# A nanobody against a Streptomyces TetR family protein

The target was a Streptomyces protein containing the C-terminal domain of a TetR family transcriptional regulator. The binding site lay mostly on helices, a hydrophobic surface edged with charged side chains.

Target sequence: MRGCPFLDAAAEYPDPDSAVHSCARDRKLLMLRLVTDLVTELGCREPAALAEQLVTLADGAAARARVLDDPEYGRHARAAAEILLDHARTGTG

Starting nanobody (VHH): QVKLQESGGGLVQPGGSLRLSCASSVPDIMKHFTGWYRQAPGKQRELVAGIFRKSLRLYADSVKGRFTISRDDAKNTVFLQMNSLTTEDTAVYYCNALRTSGDSYYNYWGQGTQVTVSS

Co-folded model of the target and the binder:
């Protein structure tokens, strides 16, 4: 995979804040698309809105796990995500 | 070359249990999404369960409460515990992992392991 220009050669780019922002933005959008596709495959209602909520939980869990030095912090996001997924199910028989 | 190897399939009676395993020989292949799909004869492959990173676990409605996905990061292995099996669970089960490249993601698949639920 070709990496983000800022991450590969930060000293050579004229606006590191702009390059870092663009690379981070692209990564967030790709992860959002991935989760949207997954919940769509599951038949969830309103998959775009659900995916936004789920990536927010995942990103928050990752940030808190790092800062709080708790690699298992993701368990809390899992509990919240289960509630969201239950509400988004279309109810198949 | 990416290699995903499933194991743990077999023949089991209705109401029984099986535990599937999927090991990867390539580190970090499970970085974004790993999971299980299944395909019964004459049907499309469907998502059964998955783990997105460390915080999201996804289940198809048909298996929720009966199947549990888990992962052992030290062994680069994902598991599917399947309880209360019915004949409708009969399928080939495929391990799946997703990786990213540029603005896209790509699926990697194992060869599959047969699960047969029959009297």
């Amino acid at each position: 995979m070709r990496g983000c220009p800022f991450l590969d050669a930060a000293a050579e780019y004229p606006d590191p804040d702009s390059a870092v922002h663009s690379c981070a933005r692209d990564r967030k959008l790709l992860m959002l698309r991935l989760v949207t596709d997954l919940v769509t495959e599951l038949g969830c209602r309103e998959p775009a809105a659900l995916a936004e909520q789920l990536v927010t939980l995942a990103d928050g869990a990752a940030a808190r796990a790092r800062v709080l030095d708790d690699p298992e912090y993701g368990r809390h996001a899992r509990a919240a995500a289960e509630i969201l997924l239950d509400h988004a199910r279309t109810g198949t028989g | 070359q990416v290699k995903l190897q499933e194991s743990g399939g077999g023949l089991v009676q209705p109401g029984g249990s099986l535990r599937l395993s999927c090991a990867s020989s390539v580190p970090d292949i499970m970085k974004h999404f790993t999971g299980w799909y299944r395909q019964a004869p004459g049907k499309q492959r469907e998502l059964v369960a998955g783990i997105f990173r460390k915080s999201l676990r996804l289940y198809a409605d048909s298996v929720k409460g009966r199947f549990t996905i888990s992962r052992d990061d030290a062994k680069n292995t994902v598991f599917l515990q399947m309880n209360s099996l019915t004949t409708e669970d009969t399928a080939v089960y495929y391990c799946n992992a997703l990786r990213t490249s540029g603005d896209s993601y790509y699926n990697y698949w194992g060869q599959g392991t047969q699960v047969t639920v029959s009297s």

All structures and binding effects described here came from computation, not measurement. Numbering runs sequentially along each chain and follows no antibody scheme.

Initially, the binder's CDR2 loop covered target residues including V35, L38, L42 and L85. CDR1 met the target's M31 and L38, CDR3 lay by its L30 and L34, and the framework made polar contacts with its E41, D86 and R89. Each trial made one change to the best design so far, called the reference.

## The three binding loops

Trial 1 made S55G in CDR2, where serine rested on target G74 and shared a backbone hydrogen bond with target R78. The change likely left complex formation unaffected, and the reference stayed. Glycine only grazed R78, but nearby hydrophobic contacts rearranged, perhaps offsetting the loss.

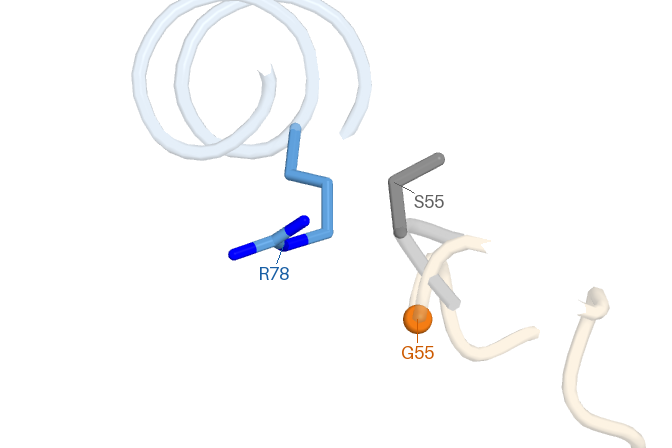
S55G beside target R78, with the old side chain gray, the new one orange and target residues blue, as in every close-up. Here and below, any dashes link polar atoms that lie close in one sampled model; some don't hold up in repeat predictions, and the text doesn't count them.

Trial 2 made G102L in CDR3, where glycine just brushed target L30. In predicted binding, the variant was far inferior to the reference and was dropped. It could not be placed reliably on the target, so contacts offered no explanation. The loop may have needed glycine's small size or backbone freedom.

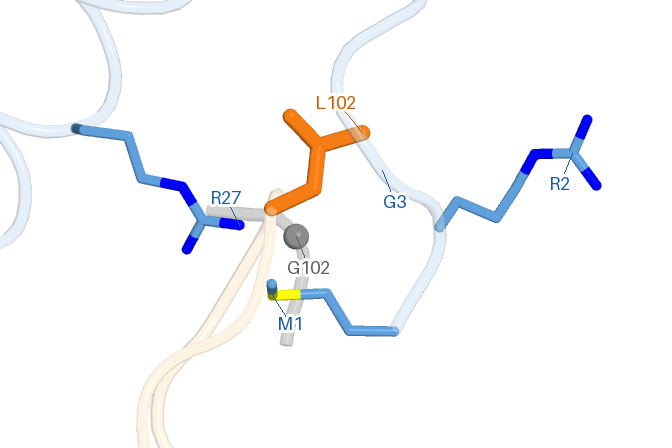
G102L overlaid on the reference pose, with target M1, R2, G3 and R27.

Trial 3 made F33L in CDR1, replacing a ring that lay against target L38. Computed affinity worsened sharply, and phenylalanine stayed. No dependable bound arrangement emerged. Leucine is also hydrophobic, so the ring's size or shape probably mattered, either for covering L38 or for supporting the loop.

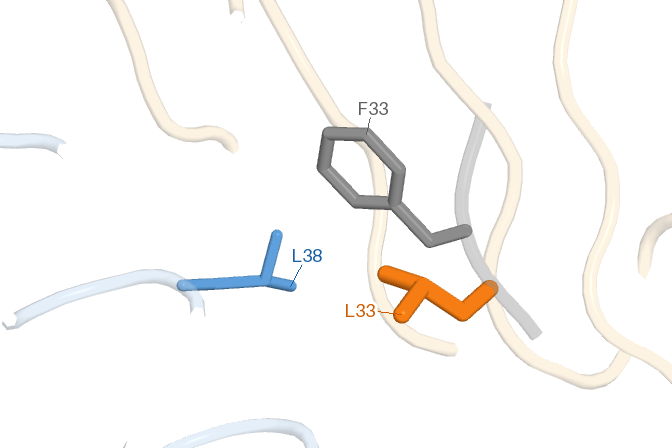
F33L beside target L38.

## CDR2 against the helices

Trial 4 made K54M, at a lysine whose contact was a backbone hydrogen bond to target R78. With this change, predicted binding improved, and the variant became the reference. In a shifted pose, methionine kept that bond and settled against target L57, A58, A77 and R78, while binder R53 gained a hydrogen bond to the backbone of target A58. A flexible, uncharged chain plausibly suited this largely nonpolar patch, where burying lysine's charge would be costly.

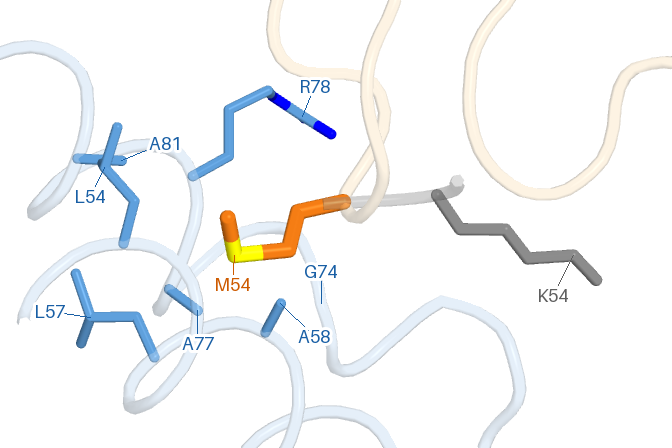
K54M among target L57, A58, A77 and R78.

Trial 5 made S55N, at a serine that now leaned on target R78. The change left an equally good binder by prediction and was not kept. Asparagine made the same contact. Together with the glycine result, this suggested that the position asked little of a small side chain.

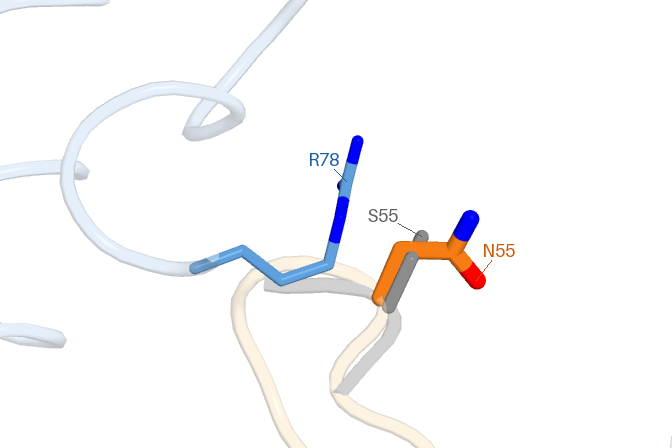
S55N beside target R78.

Trial 6 made L56N, where leucine touched target A81 and L85. Set against the reference, the variant was predicted to bind far more weakly and was discarded. Its placement was uncertain. Asparagine is near leucine in size, but its amide needs hydrogen-bond partners, which those nonpolar side chains could not supply, a plausible cause of the loss.

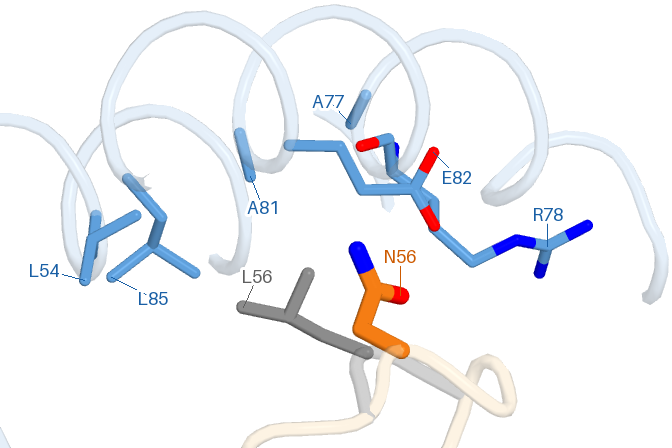
L56N overlaid on the reference pose, near target L54, A81 and L85.

Trial 7 made R53I. The arginine had contacted target A58, hydrogen-bonded to its backbone and formed a salt bridge with target D59. The change likely disfavored complex formation, so arginine remained. The binder moved, and isoleucine only skimmed target M31, V35, L54 and A58. Such light contact apparently could not replace the polar interactions.

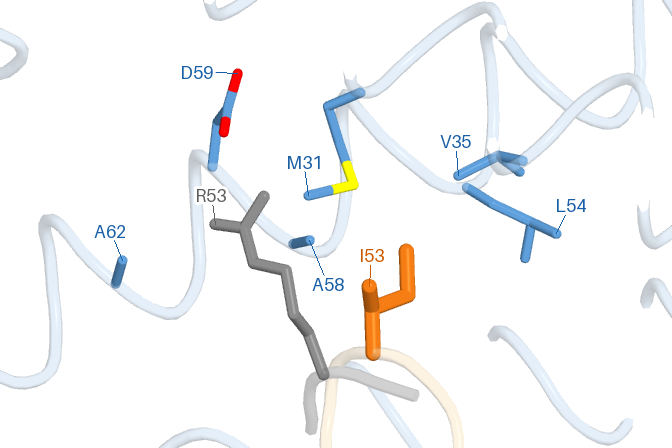
R53I with target M31, V35, A58 and D59.

Trial 8 made L58V, shortening a leucine that bridged target L42 and L85. The variant was modelled as far inferior to the reference in binding and was set aside. Valine reached only L42, and as the pose shifted, binder F52 lost target M31 and V35. Leucine's extra reach seemed to help seat the whole loop.

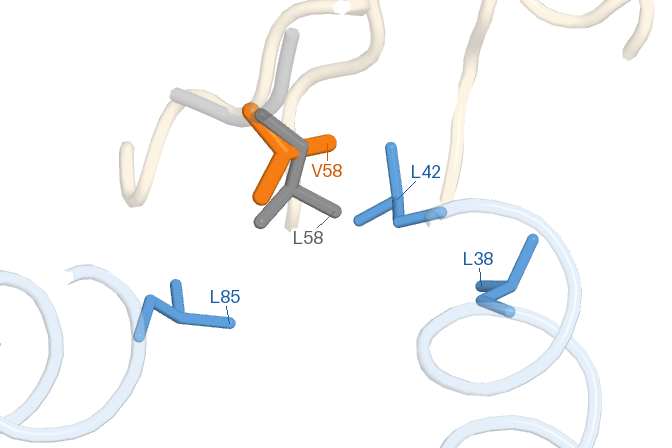
L58V with target L38, L42 and L85.

Trial 9 made F52L, where the ring covered target M31 and V35. Predicted affinity fell, and the reference stood. Leucine met target L38 instead, and the repositioned binder lost the contacts between its R53 and target A58. The broad ring probably helped hold its neighbors in place as well as burying surface itself.

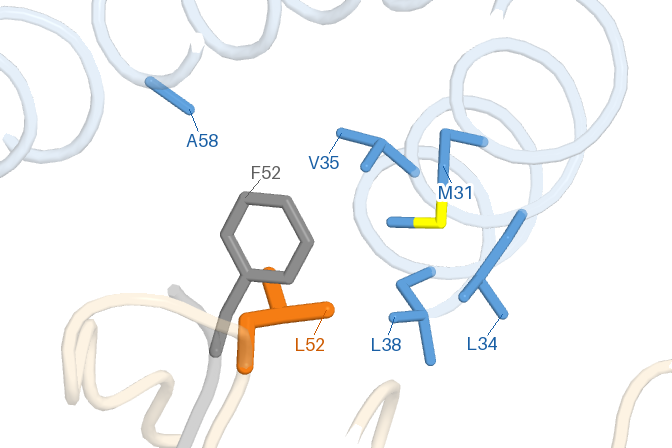
F52L among target M31, L34, V35, L38 and A58.

## The CDR3 edge and the CDR2 center

Trial 10 made Y105M in CDR3, where tyrosine lay across target R27, L30 and M31. With methionine introduced, computed binding was essentially unchanged, and tyrosine was retained. Methionine still touched L30 and M31, suggesting that nonpolar coverage sufficed without an aromatic ring.

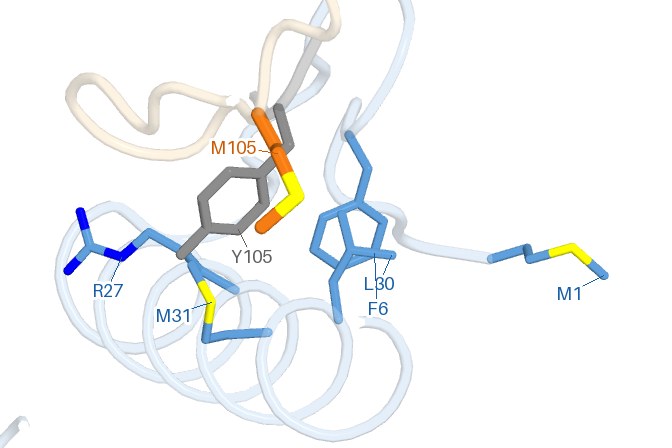
Y105M with target R27, L30 and M31.

Trial 11 made D103L, at a CDR3 aspartate in faint contact with target C23 and R27. This left a weaker predicted binder, which was not carried forward. The pose shifted and leucine rested on target D26. A greasy side chain beside a carboxylate may have been a poor match for this polar edge.

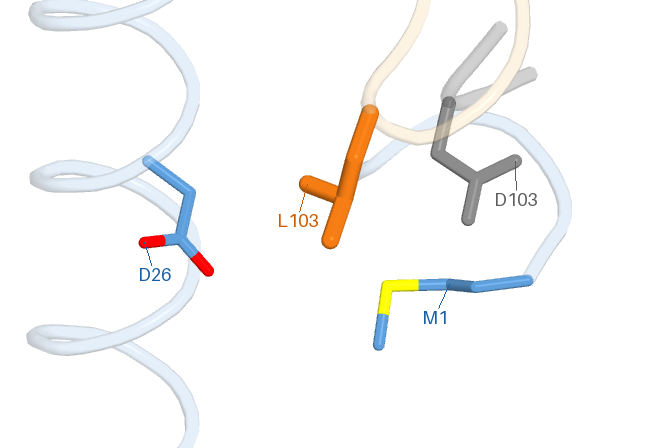
D103L with target M1 and D26.

Trial 12 made L58R, at the CDR2 leucine spanning target L42 and L85. Against the reference, the variant was expected to be a much weaker binder, and leucine stayed. No trustworthy pose was found. Arginine has the length valine lacked but carries a charge, so the position seemed to need both reach and nonpolar character.

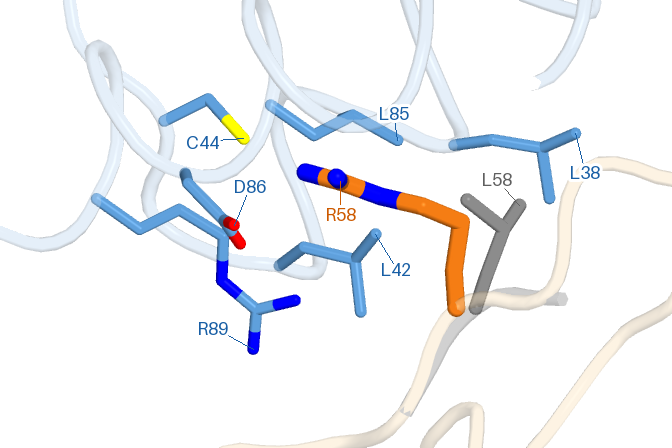
L58R overlaid on the reference pose, with target L38, L42, L85 and R89.

Trial 13 made M54S, trimming the methionine that touched target L57, A58, A77 and R78. The change likely hindered complex formation and was not adopted. Serine kept only the backbone hydrogen bond to R78, and the pose moved. Since that bond survived, methionine's advantage presumably came from its side chain.

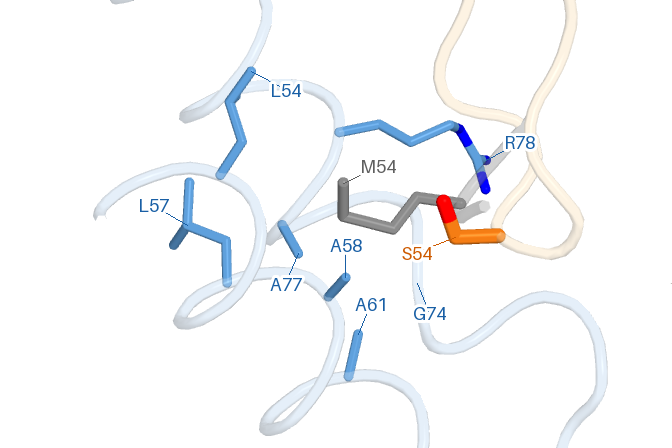
M54S among target L57, A58, A77 and R78.

Trial 14 made D103E, lengthening the aspartate that grazed target C23 and R27. Predicted binding was on par with the reference, which stayed. In a shifted pose, glutamate sat near the like-charged target D8 without an evident net cost. Considered alongside leucine, it hinted that a polar or acidic character mattered more here than a particular contact.

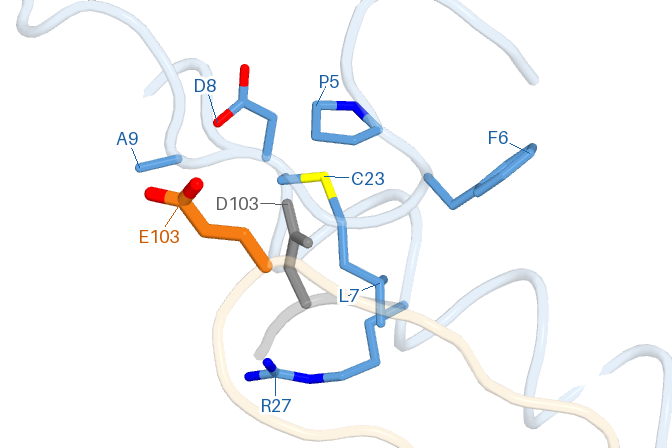
D103E with target D8, C23 and R27.

Trial 15 made M54F, again replacing the methionine against target L57, A58, A77 and R78. Modelled affinity declined, and methionine was kept. The ring preserved the backbone bond and met target A58, A61, A62 and G74, but the binder shifted: its R53 lost the hydrogen bond to target A58, and its L58 left target L85. The rigid ring seemingly made room at its neighbors' expense.

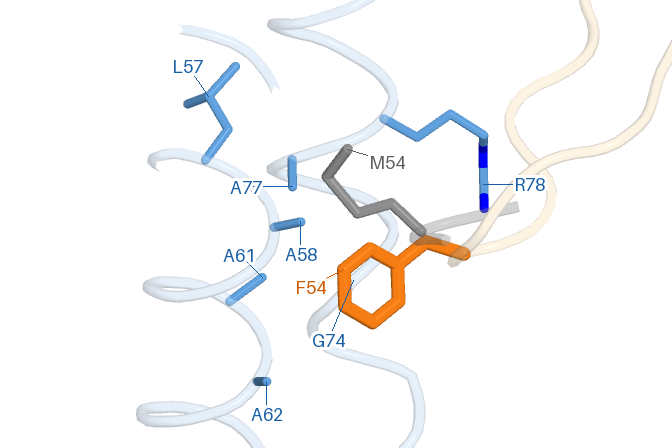
M54F among target A58, A61, A62, G74 and R78.

## CDR1 and the neighboring CDR2 contacts

Trial 16 made H32P in CDR1, where histidine lay against target M31. With proline in place, predicted binding improved, and this variant became the reference. Proline still touched M31. As the pose adjusted, binder F52 gained target L34 and A58, while binder M54 left target L57 and A58, and binder R53 approached the like-charged target K28. Proline restricts the backbone and may have favored a useful loop shape, though these mixed contact changes did not establish the cause.

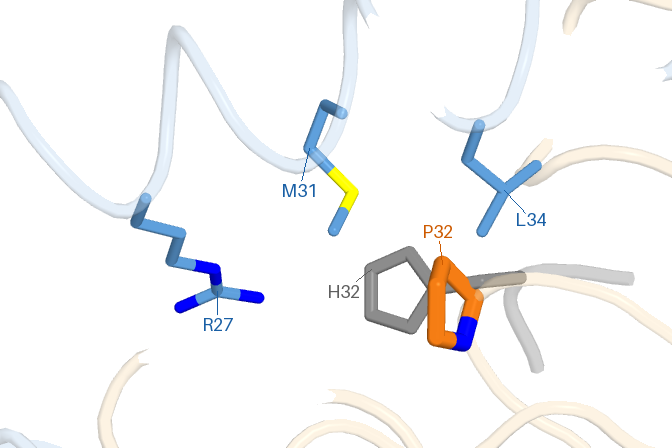
H32P with target R27, M31 and L34.

Trial 17 made R53E, reversing the charge of an arginine that touched target A58, paired with target D59 and sat near target K28. The change left a weaker binder by prediction, and the reference held. Glutamate found no lasting contact, and binder M54 lost target A61 and A65. As with isoleucine, losing the D59 salt bridge was a likely cause, here outweighing any relief from repulsion by K28.

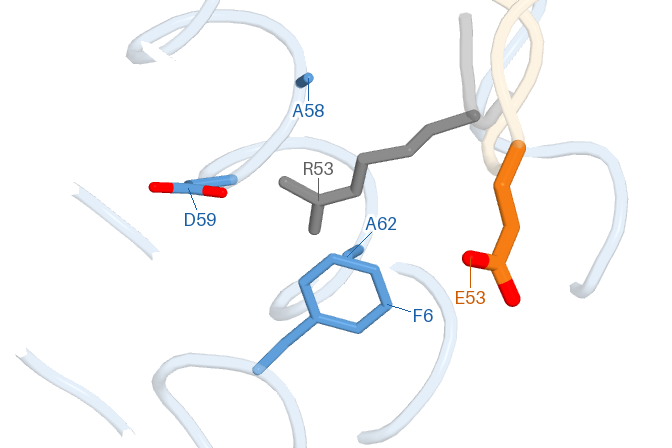
R53E with target F6, A58, D59 and A62.

## The interface as a whole

The best design carried H32P+K54M. It was predicted to bind far better than the start, with moderate confidence in its modelled interface.

Final sequence: QVKLQESGGGLVQPGGSLRLSCASSVPDIMKPFTGWYRQAPGKQRELVAGIFRMSLRLYADSVKGRFTISRDDAKNTVFLQMNSLTTEDTAVYYCNALRTSGDSYYNYWGQGTQVTVSS

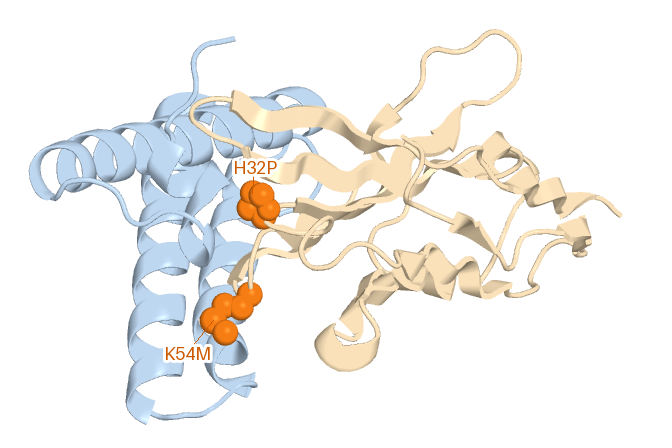
The final complex, with the target pale blue, the binder pale orange and the side chains changed by H32P+K54M as orange spheres.

The predictions favored a hydrophobic center with closely matched shapes. On the binder, that meant aromatic F33 against target L38, aromatic F52 over target M31 and V35, leucine at 56, and leucine at 58 reaching target L42 and L85. Flexible methionine suited binder position 54 better than lysine, serine or phenylalanine, ending against target A61, A65 and G74, and proline was preferred to histidine at binder position 32.

Around that center, the predictions favored binder R53 paired with target D59. The framework salt bridges, binder D61 to target R89 and binder K64 to target D86, were present in the final model but untested. Binder position 55 tolerated glycine or asparagine, 105 tolerated methionine, and 103 accepted either acidic residue. The changes to avoid in the binder, by these predictions, were shrinking F33, F52 or L58, placing a polar group at 56 or a charge at 58, removing the positive charge at 53, and putting leucine at 102 or 103.